User: The target is a DUF3575 domain-containing protein from Flavobacterium, and the binder is a nanobody, numbered sequentially along its chain. I want to learn what makes a design better against this target, one edit at a time.
Target sequence: MKPMVHEHPKTFKRVSKMLLFVALFAFQFGHSQEGSDTPAMLAGKNEVRVDLLTLALRTELNLTYEHFLNKDWSVGVFGGYADSQKLNDDFDSGYRNNVPKYEVNPFVRYNLSKSQTSFYFAEAFVSANGGDFKETVRLVDDSGNGYYVNEKSSYSDFGVGAALGYKLYIKEKFGIELLVGFGRNLFNTDKSPDTLSRVGLSLGYRF
Starting nanobody sequence: DVQLQASGGGSVQAGGSLRLSCVASQNIYGFLTLGWYRQVPGSQRERVALILDDFTTYAGSVEGRFTISRDNAKNSIYLQMNNLKPEDSAVYYCRALGFFSYWGQGTQVTVSS

Co-folded model of the target and the binder:
């Protein structure tokens, strides 16, 4: 029997190099630009955003309002509504026992960079979220025989989480934002999803 | 509360120069935007110059003649006004935009022909 070693550290090196290149690229954007007129200087303290990635790929309507308090801090509210055909079909067929439908996430952000026009940020959020839930229960018929049914209901929960992201303003009024976030539901996780996650690519208008 | 003290106004002949100063009672690093506005009696207050970080923008009528700057160590913003024209005569106000909008008391600039 010939000892052929098929094992390598997988594609880990390639993924690590890709992540390093992405990080270096994002780092360059984070440090690249001061000294030009930008939408942030003329657009004021408010911003509305739509997440184009989730709208196009998952039929999710995700909207955000952000209010800038000063150079470092902002607050806002993220609202999401999802009506995924795949998730609804999986739910109806019993392949999953919950379907997230909505969330409302107040947040606070801190600017990690020196610029207000090209910057990394950290976010903390709370989430009020809910959707559909079902569970299998055992019932007993009039003859004493047990059988199983799926009982459908809705759920709601409250979670907390954090995110990191990057904001770039282009032209005088438009911002592009990439965000990665993670959180946990806290109070009703026997029905709700344990974890909250989000990857977003948003276009915003500053006013 | 944040207080802004504007100074450096005065009278000058056309073609002359003035430098306005505005000192804040708090650290100016934390504001979103700092700027200068001006008002002629009977008219609306108009933007003259804004600074955000190191980015600057100017009203078209003053571009190339006026320069806004900041000194964070002195909690101060400045407006260097060169090649002054009679139409630049106004009361000049500094502004700091942060949690609220804060205004200085104003300083008169008068440019004579």
């Amino acid at each position: 029997m010939k000892p052929m070693v098929h094992e390598h550290p997988k594609t880990f090196k390639r993924v690590s190099k890709m992540l390093l290149f992405v990080a270096l690229f994002a780092f360059q954007f984070g440090h690249s630009q001061e000294g030009s007129d930008t939408p942030a200087m003329l657009a004021g303290k408010n911003e509305v955003r739509v997440d184009l990635l989730t709208l196009a790929l998952r039929t999710e309507l995700n909207l955000t309002y952000e209010h800038f308090l000063n150079k470092d801090w902002s607050v806002g509210v993220f609202g999401g509504y999802a009506d995924s055909q795949k998730l609804n079909d999986d739910f109806d067929s019993g392949y999953r026992n919950n379907v997230p439908k909505y969330e409302v996430n107040p947040f606070v952000r801190y600017n990690l960079s020196k610029s207000q026009t090209s910057f990394y940020f950290a976010e903390a959020f709370v989430s009020a979220n809910g959707g559909d839930f079902k569970e299998t229960v055992r019932l007993v018929d009039d003859s004493g025989n047990g059988y199983y049914v799926n009982e459908k209901s809705s759920y709601s929960d409250f979670g907390v989480g954090a995110a990191l992201g990057y904001k770039l303003y282009i032209k005088e009024k438009f911002g592009i934002e990439l965000l990665v976030g993670f959180g946990r539901n806290l109070f009703n996780t026997d029905k709700s999803p344990d974890t909250l996650s989000r990857v977003g690519l948003s276009l915003g208008y500053r006013f | 509360d944040v207080q802004l003290q504007a100074s450096g106004g005065g009278s000058v002949q056309a073609g002359g120069s003035l430098r306005l100063s505005c000192v804040a009672s708090q650290n100016i690093y934390g504001f979103l935007t700092l700027g200068w506005y001006r008002q002629v009696p009977g008219s609306q207050r108009e933007r003259v110059a804004l600074i955000l970080d190191d980015f600057t923008t100017y009203a078209g009528s003053v571009e190339g003649r006026f320069t806004i700057s900041r000194d964070n160590a002195k909690n101060s913003i400045y407006l260097q006004m060169n090649n002054l024209k009679p139409e630049d005569s106004a009361v000049y106000y500094c502004r700091a935009l942060g949690f609220f909008s804060y205004w200085g008391q104003g300083t008169q600039v008068t440019v004579s022909s």
Where does the nanobody sit?

Model: It covers a patch made of the target's Met41 and Leu42, the strand residues Lys45 and Phe68, and the loops around Leu69 to Lys71 and Ser115 to Thr117. All three of the nanobody's CDRs take part. In CDR1, Tyr29 and Gly30 meet the target's Lys71, while Leu32 fills a spot between Lys45, Phe68 and Asn70. In CDR2, Leu50, Leu52 and Thr57 rest on Met41 or Leu42, Phe55 lies against Thr117, and Asp53 pairs with Lys71 and hydrogen-bonds to Gln116. In CDR3, Leu97, Gly98 and Phe99 line up along Lys45 and Leu69. Structures and outcomes alike are a model's predictions, and no experiment has checked them.

User: The first design combines Gly30→Ile, Asp53→Gly and Thr57→Asn. What happens?

Model: It is predicted to destabilize the complex, so the starting sequence remains the template. Before the edits, Gly30 shares a backbone-to-backbone hydrogen bond with the target's Lys71, Thr57 touches Leu42, and Asp53 holds both Lys71 and Gln116. Afterwards the model places none of the three new residues with confidence. Glycine has no side chain to replace aspartate's charge, which may matter, but three edits at once cannot be told apart.

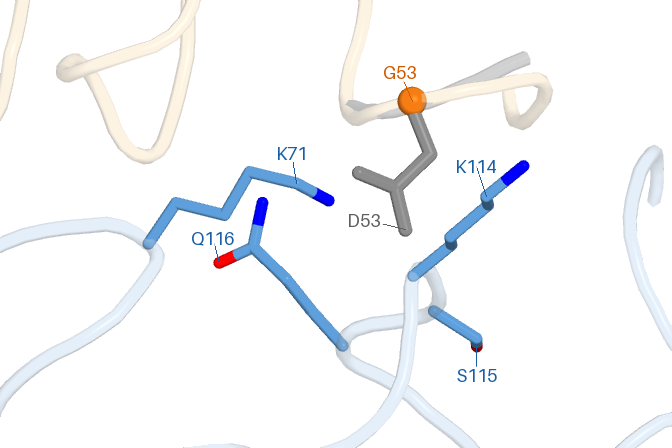
Asp53→Gly on the nanobody, with the old side chain gray, the new one orange and the target's Lys71, Lys114, Ser115 and Gln116 blue. Each close-up shows one of several predicted models, with close polar atoms joined by dashes; the text goes by what most predictions agree on, which may be fewer bonds.

User: Next, Gly30→Tyr, Phe31→Ile and Phe55→Ile go into that same template. How does this design fare?

Model: It is predicted to be deleterious, and it is not carried forward. In the template, Phe55 lies against the target's Thr117, Phe31 makes only light contact with Lys71 and Gln116, and Gly30 keeps its backbone bond to Lys71. None of the replacements settles into a reliable position. Two of the edits remove an aromatic ring and one adds a bulky ring where there was no side chain, so the blame can't be assigned.

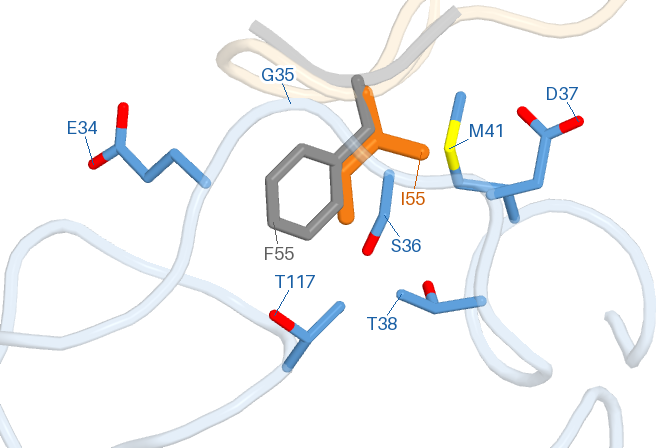
Phe55→Ile on the nanobody, near the target's Glu34, Gly35, Ser36, Asp37, Thr38, Met41 and Thr117.

User: What about Asp53→Gly by itself?

Model: This single edit is predicted to destabilize the complex, and the template is unchanged. Asp53 forms a salt bridge with the target's Lys71, lies against Ser115 and Gln116, and hydrogen-bonds to both the backbone and the side chain of Gln116. Glycine can do none of this with a side chain, and the model finds no dependable placement for it. The likely reason is the loss of a negative charge facing a lysine.

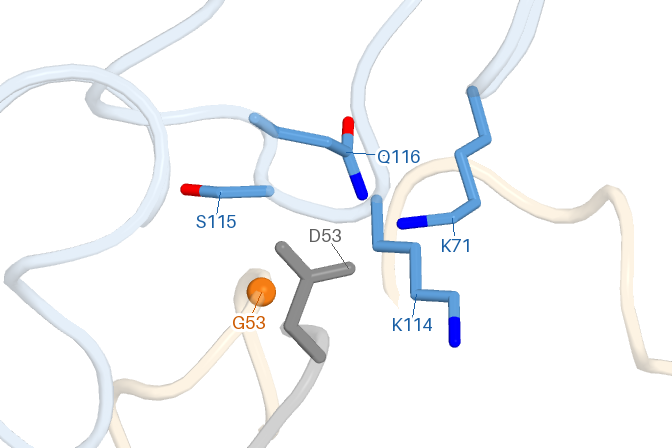
Asp53→Gly as a single edit, beside the target's Lys71, Lys114, Ser115 and Gln116.

User: Asp53→Asn keeps nearly the same size but drops the charge. Does that work?

Model: No, it is predicted to be deleterious as well, and the template stands. Asparagine can still hydrogen-bond, so in principle it could serve Gln116, but it can't form a salt bridge with Lys71. The modelled asparagine has no trustworthy pose, so its contacts can't be read. The result fits the idea that the charge itself matters here, not just the shape.

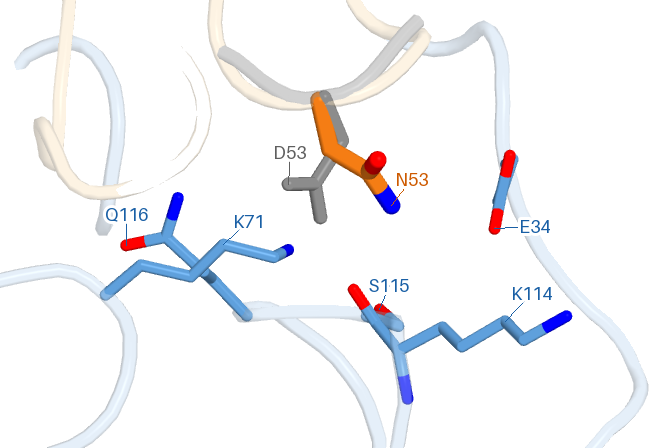
Asp53→Asn on the nanobody, near the target's Glu34, Lys71, Lys114, Ser115 and Gln116.

User: Now a design with Phe31→Leu, Asp54→Tyr and Gly98→Asp. What is the prediction?

Model: The complex is predicted to be destabilized, and none of the three edits is kept. Phe31 touches the target only lightly, and Asp54 has no lasting contact at all. Gly98 does more, since its backbone hydrogen-bonds to the target's Lys45. The new side chains are not confidently placed. An aspartate near a lysine might look attractive on charge alone, yet the group as a whole fails, and the contacts don't show which edit is responsible.

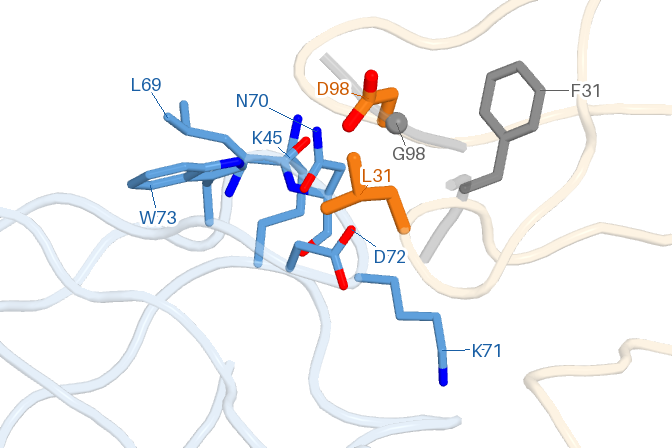
Gly98→Asp and Phe31→Leu on the nanobody, with the target's Lys45, Leu69, Asn70, Lys71, Asp72 and Trp73.

User: Thr57→His is a single edit at the edge of CDR2. What does it do?

Model: It is predicted to stabilize the complex by a large margin, and it becomes part of the template. Thr57 had only a contact with the target's Leu42. His57 instead reaches Thr38 and Pro39, and its side chain hydrogen-bonds to the backbone of Asp37. A plausible reason is that histidine is larger than threonine and brings both a ring and polar nitrogens, so it can pack and hydrogen-bond at once.

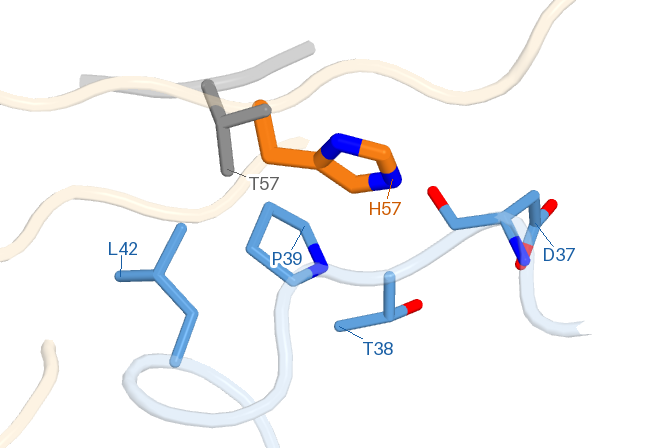
Thr57→His on the nanobody, beside the target's Asp37, Thr38, Pro39 and Leu42.

User: With His57 in place, the next design has Tyr29→Arg, Leu32→Val and Phe99→Ile. How does it compare?

Model: It is predicted to be strongly deleterious, and His57 alone is carried on. In this template Tyr29 lies against the target's Lys71 and Lys114 and hydrogen-bonds to the backbone of Lys114. Leu32 packs among Lys45, Phe68 and Asn70, and Phe99 covers Leu69. After the edits, no confident contacts remain at these positions. Arginine would put a positive charge beside two lysines, a likely handicap, but the two smaller hydrophobic residues may also contribute.

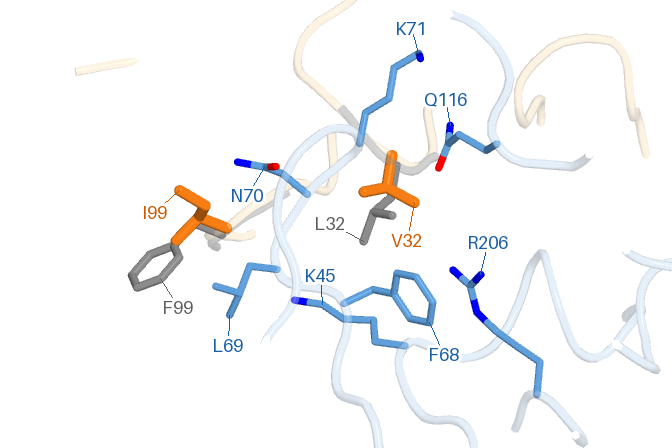
Leu32→Val and Phe99→Ile on the nanobody, near the target's Lys45, Phe68, Leu69, Asn70, Lys71, Gln116 and Arg206.

User: Leu32→Ile changes only the branching of that side chain. Does the model notice?

Model: Yes, the edit is predicted to be beneficial, and Ile32 joins His57 in the template. The listed contacts are the same before and after: the side chain packs on the target's Lys45, Phe68 and Asn70, and the residue's backbone hydrogen-bonds to Gln116. So the contacts don't explain the gain. They show only that isoleucine, equally greasy and equal in size, is accepted in the same place.

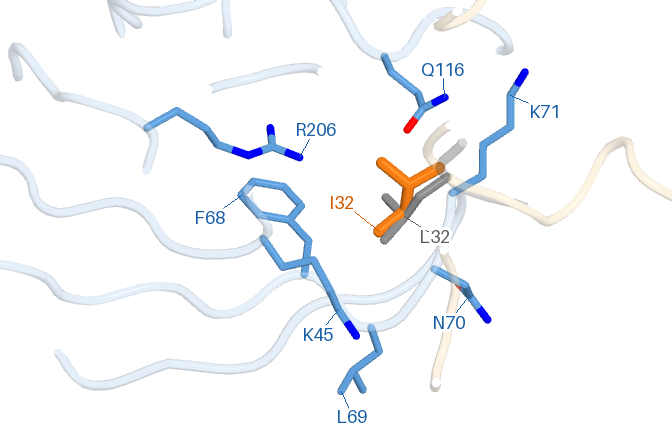
Leu32→Ile on the nanobody, with the target's Lys45, Phe68, Leu69, Asn70, Lys71, Gln116 and Arg206.

User: Tyr29→Phe removes a single hydroxyl group. What follows?

Model: A large predicted loss: the edit destabilizes the complex in the model, and Tyr29 stays. In the current template Tyr29 only grazes the target's Lys71 and Lys114, and Phe29 has no reliable pose. The missing hydroxyl is the only chemical difference, so its polarity seems to be worth keeping. Still, such slight contacts don't account for so large an effect.

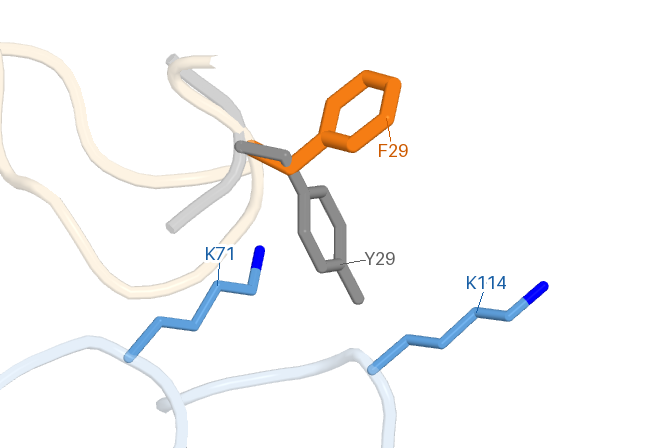
Tyr29→Phe on the nanobody, beside the target's Lys71 and Lys114.

User: Leu50→Trp puts a much larger side chain in CDR2, over the target's Leu42. Is that an advantage?

Model: It is predicted to be strongly deleterious, so Leu50 is retained. Leucine makes a compact greasy contact with Leu42. Tryptophan is also hydrophobic but far bulkier, and the model can't place it with confidence. The simplest inference is that this spot lacks room for the larger ring system.

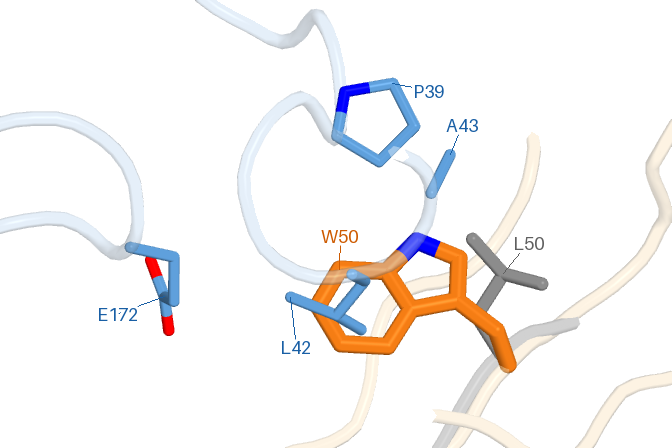
Leu50→Trp on the nanobody, near the target's Pro39, Leu42, Ala43 and Glu172.

User: At position 30, what does Gly30→Gln do?

Model: It is predicted to be neutral, and without a gain it isn't adopted. Both residues make the same backbone-to-backbone hydrogen bond with the target's Lys71. The longer, polar side chain adds no listed contact of its own, which fits the flat result. Position 30 can evidently carry a side chain without harm.

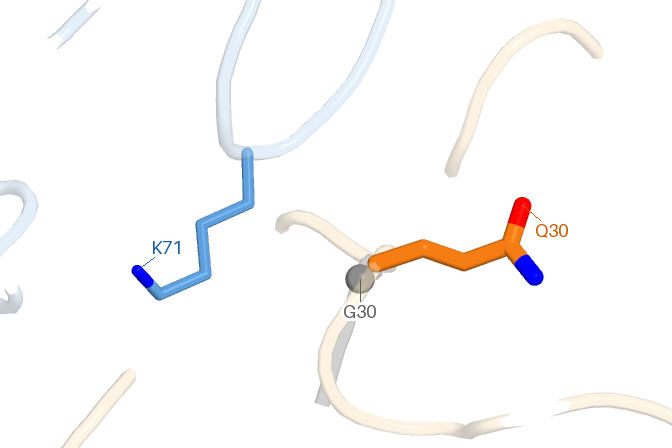
Gly30→Gln on the nanobody, beside the target's Lys71.

User: Leu97→Phe enlarges a hydrophobic residue in CDR3. What is the outcome?

Model: The complex is predicted to be strongly destabilized, and Leu97 remains in the template. Leu97 packs on the target's Ala43 and Lys45, while Phe97 finds no dependable position. Both residues are hydrophobic, so greasiness alone is not what counts. The larger, rigid ring probably fits this place poorly.

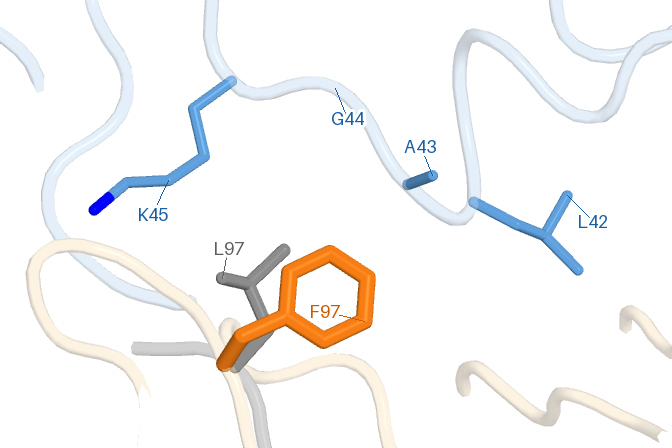
Leu97→Phe on the nanobody, with the target's Leu42, Ala43, Gly44 and Lys45.

User: Then a design combines Tyr29→Gln, Ile32→Gln and Leu97→Ile. How does it do?

Model: It is predicted to be much worse, and all three edits are dropped. Ile32 sits among the target's Lys45, Phe68 and Asn70, Leu97 covers Ala43 and Lys45, and Tyr29 touches Lys71 and Lys114 lightly. None of the new residues is placed with confidence. Putting polar glutamine beside Phe68 is a likely weakness, though the design can't separate it from the other two edits.

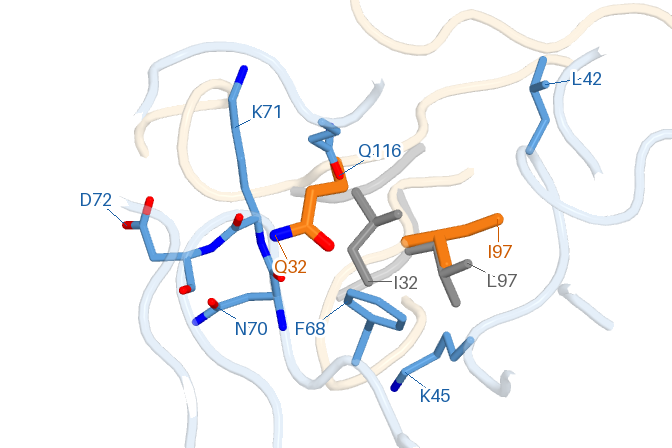
Ile32→Gln and Leu97→Ile on the nanobody, near the target's Leu42, Lys45, Phe68, Asn70, Lys71, Asp72 and Gln116.

User: Phe31→Ile now comes alone. Does a residue with so little contact matter?

Model: In the model it matters a great deal: the edit is predicted to be strongly deleterious, and Phe31 is kept. Phe31 only brushes the target's Lys71 and Gln116, and Ile31 has no settled pose. The contacts therefore don't explain the size of the loss. The aromatic ring may help hold CDR1 in shape, but that is a guess.

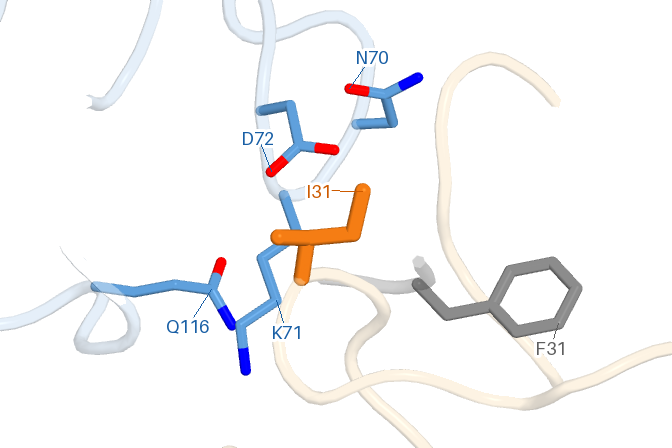
Phe31→Ile on the nanobody, beside the target's Asn70, Lys71, Asp72 and Gln116.

User: The next design makes Gly30→His, Phe55→His and His57→Phe together. What does the model say?

Model: The combination is predicted to stabilize the complex, and all three edits enter the template. His30 keeps the backbone bond to the target's Lys71 and adds a hydrogen bond to Asp72. Phe57 packs on Leu42, where His57 had been resting on Pro39. There are costs: His55 loses Phe55's contacts with Thr117 and Glu172, and elsewhere Thr33 gives up a hydrogen bond to the backbone of Leu42 and Leu52 its contact with Gln116. The new bond to an acidic residue may help, but this design alone can't divide the credit.

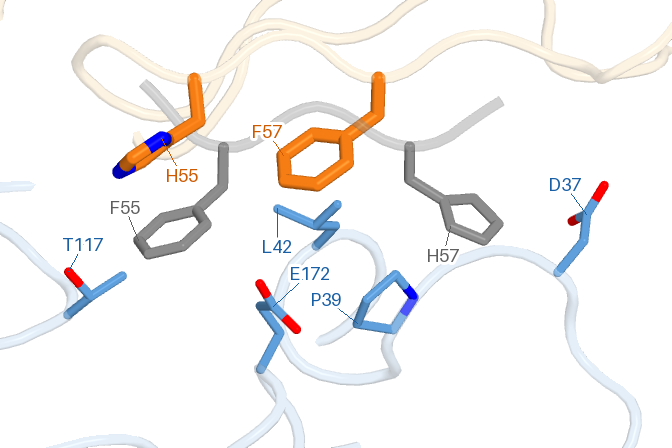
His57→Phe and Phe55→His on the nanobody, with the target's Asp37, Pro39, Leu42, Thr117 and Glu172.

User: Back to position 53, with Asp53→Trp. Can a large aromatic residue take over there?

Model: It is predicted to be strongly deleterious, and Asp53 stays. Tryptophan offers a broad hydrophobic surface but no negative charge for the target's Lys71, and its modelled position is not reliable. Losing the charge is again the likeliest reason, perhaps made worse by the added bulk.

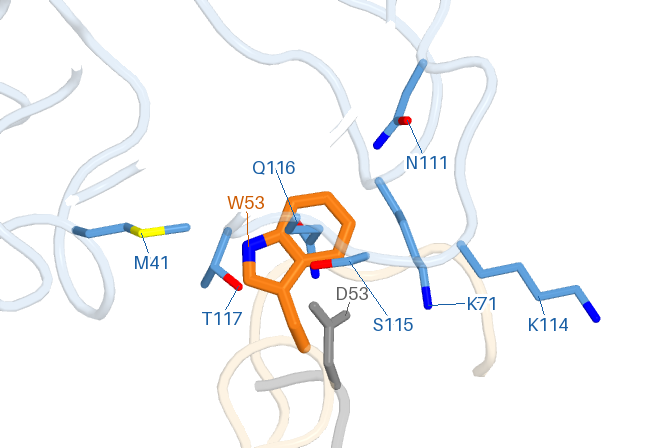
Asp53→Trp on the nanobody, near the target's Met41, Lys71, Asn111, Lys114, Ser115, Gln116 and Thr117.

User: And Ile32→Tyr, in the spot beside Phe68?

Model: This edit is predicted to destabilize the complex strongly, so Ile32 is retained. Isoleucine packs on the target's Lys45, Phe68 and Asn70 while its backbone bonds to Gln116. Tyrosine is larger and carries a polar hydroxyl, and the model doesn't place it securely. Size is the probable obstacle in a spot that accepts leucine and isoleucine.

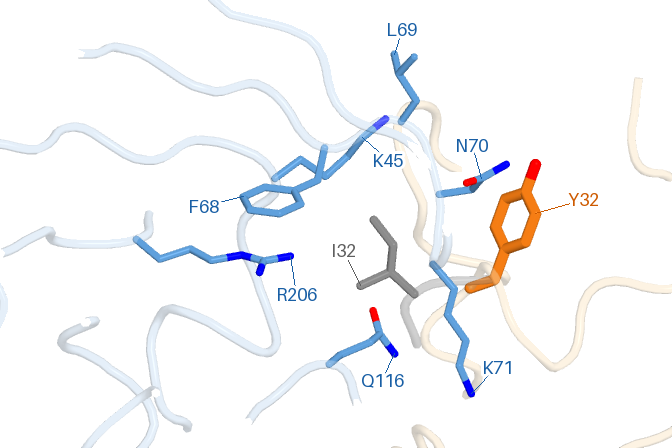
Ile32→Tyr on the nanobody, with the target's Lys45, Phe68, Leu69, Asn70, Lys71, Gln116 and Arg206.

User: Finally for position 30, His30→Ile. What changes?

Model: The edit is predicted to be strongly deleterious, and His30 remains. Here the contacts can be compared directly: Ile30 preserves the backbone bond to the target's Lys71 but loses the hydrogen bond to Asp72. Isoleucine's side chain can't hydrogen-bond, so the lost polar contact is a reasonable explanation.

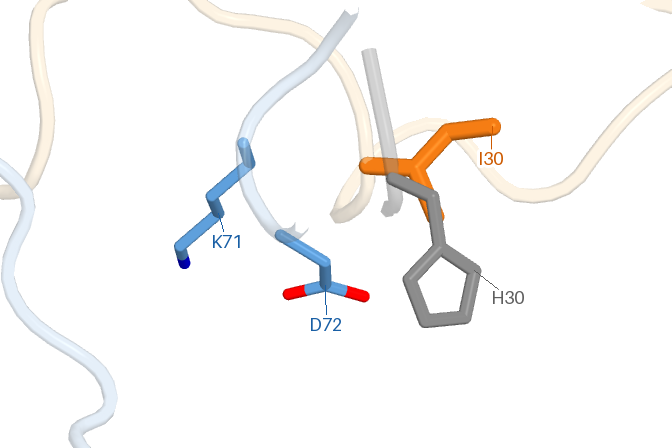
His30→Ile on the nanobody, beside the target's Lys71 and Asp72.

User: Which design is the best overall, then?

Model: It is the template that holds His30, Ile32, His55 and Phe57, predicted to be far more stable in complex than the starting design. The model is only moderately confident in its interface.
Best nanobody sequence: DVQLQASGGGSVQAGGSLRLSCVASQNIYHFITLGWYRQVPGSQRERVALILDDHTFYAGSVEGRFTISRDNAKNSIYLQMNNLKPEDSAVYYCRALGFFSYWGQGTQVTVSS

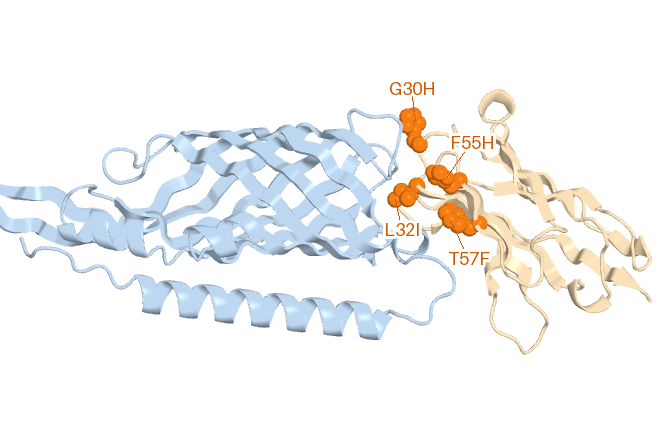
The whole complex, with the target pale blue, the nanobody pale orange, and the side chains at 30, 32, 55 and 57 that differ from the start shown as orange spheres.

User: What does this target want from a binder?

Model: The predictions favor an acidic anchor first. Position 53 wants aspartate, facing the target's Lys71 and Gln116; glycine, asparagine and tryptophan all fail there as single edits. Position 32 wants a mid-sized, branched hydrophobic residue against Lys45, Phe68 and Asn70. Leucine works, isoleucine does better and tyrosine is rejected, while valine and glutamine appear only in failed combinations. Positions 50 and 97 favor leucine, and large aromatic rings are best avoided at both.

Position 30 suits a polar side chain that can reach Asp72. Histidine does so, glutamine is neutral against glycine, and isoleucine loses heavily to histidine. Position 57 gains from a ring: histidine clearly beats threonine, and phenylalanine arrives in a successful combination, so its own share is unknown. The same doubt covers histidine at 55. Tyr29 and Phe31 are best left alone, although their light contacts don't explain why. In CDR3, the backbones of Gly98 and Phe99 bond to Lys45, and Phe99 also covers Leu69; both were changed only within failed groups, so keeping them is the cautious choice.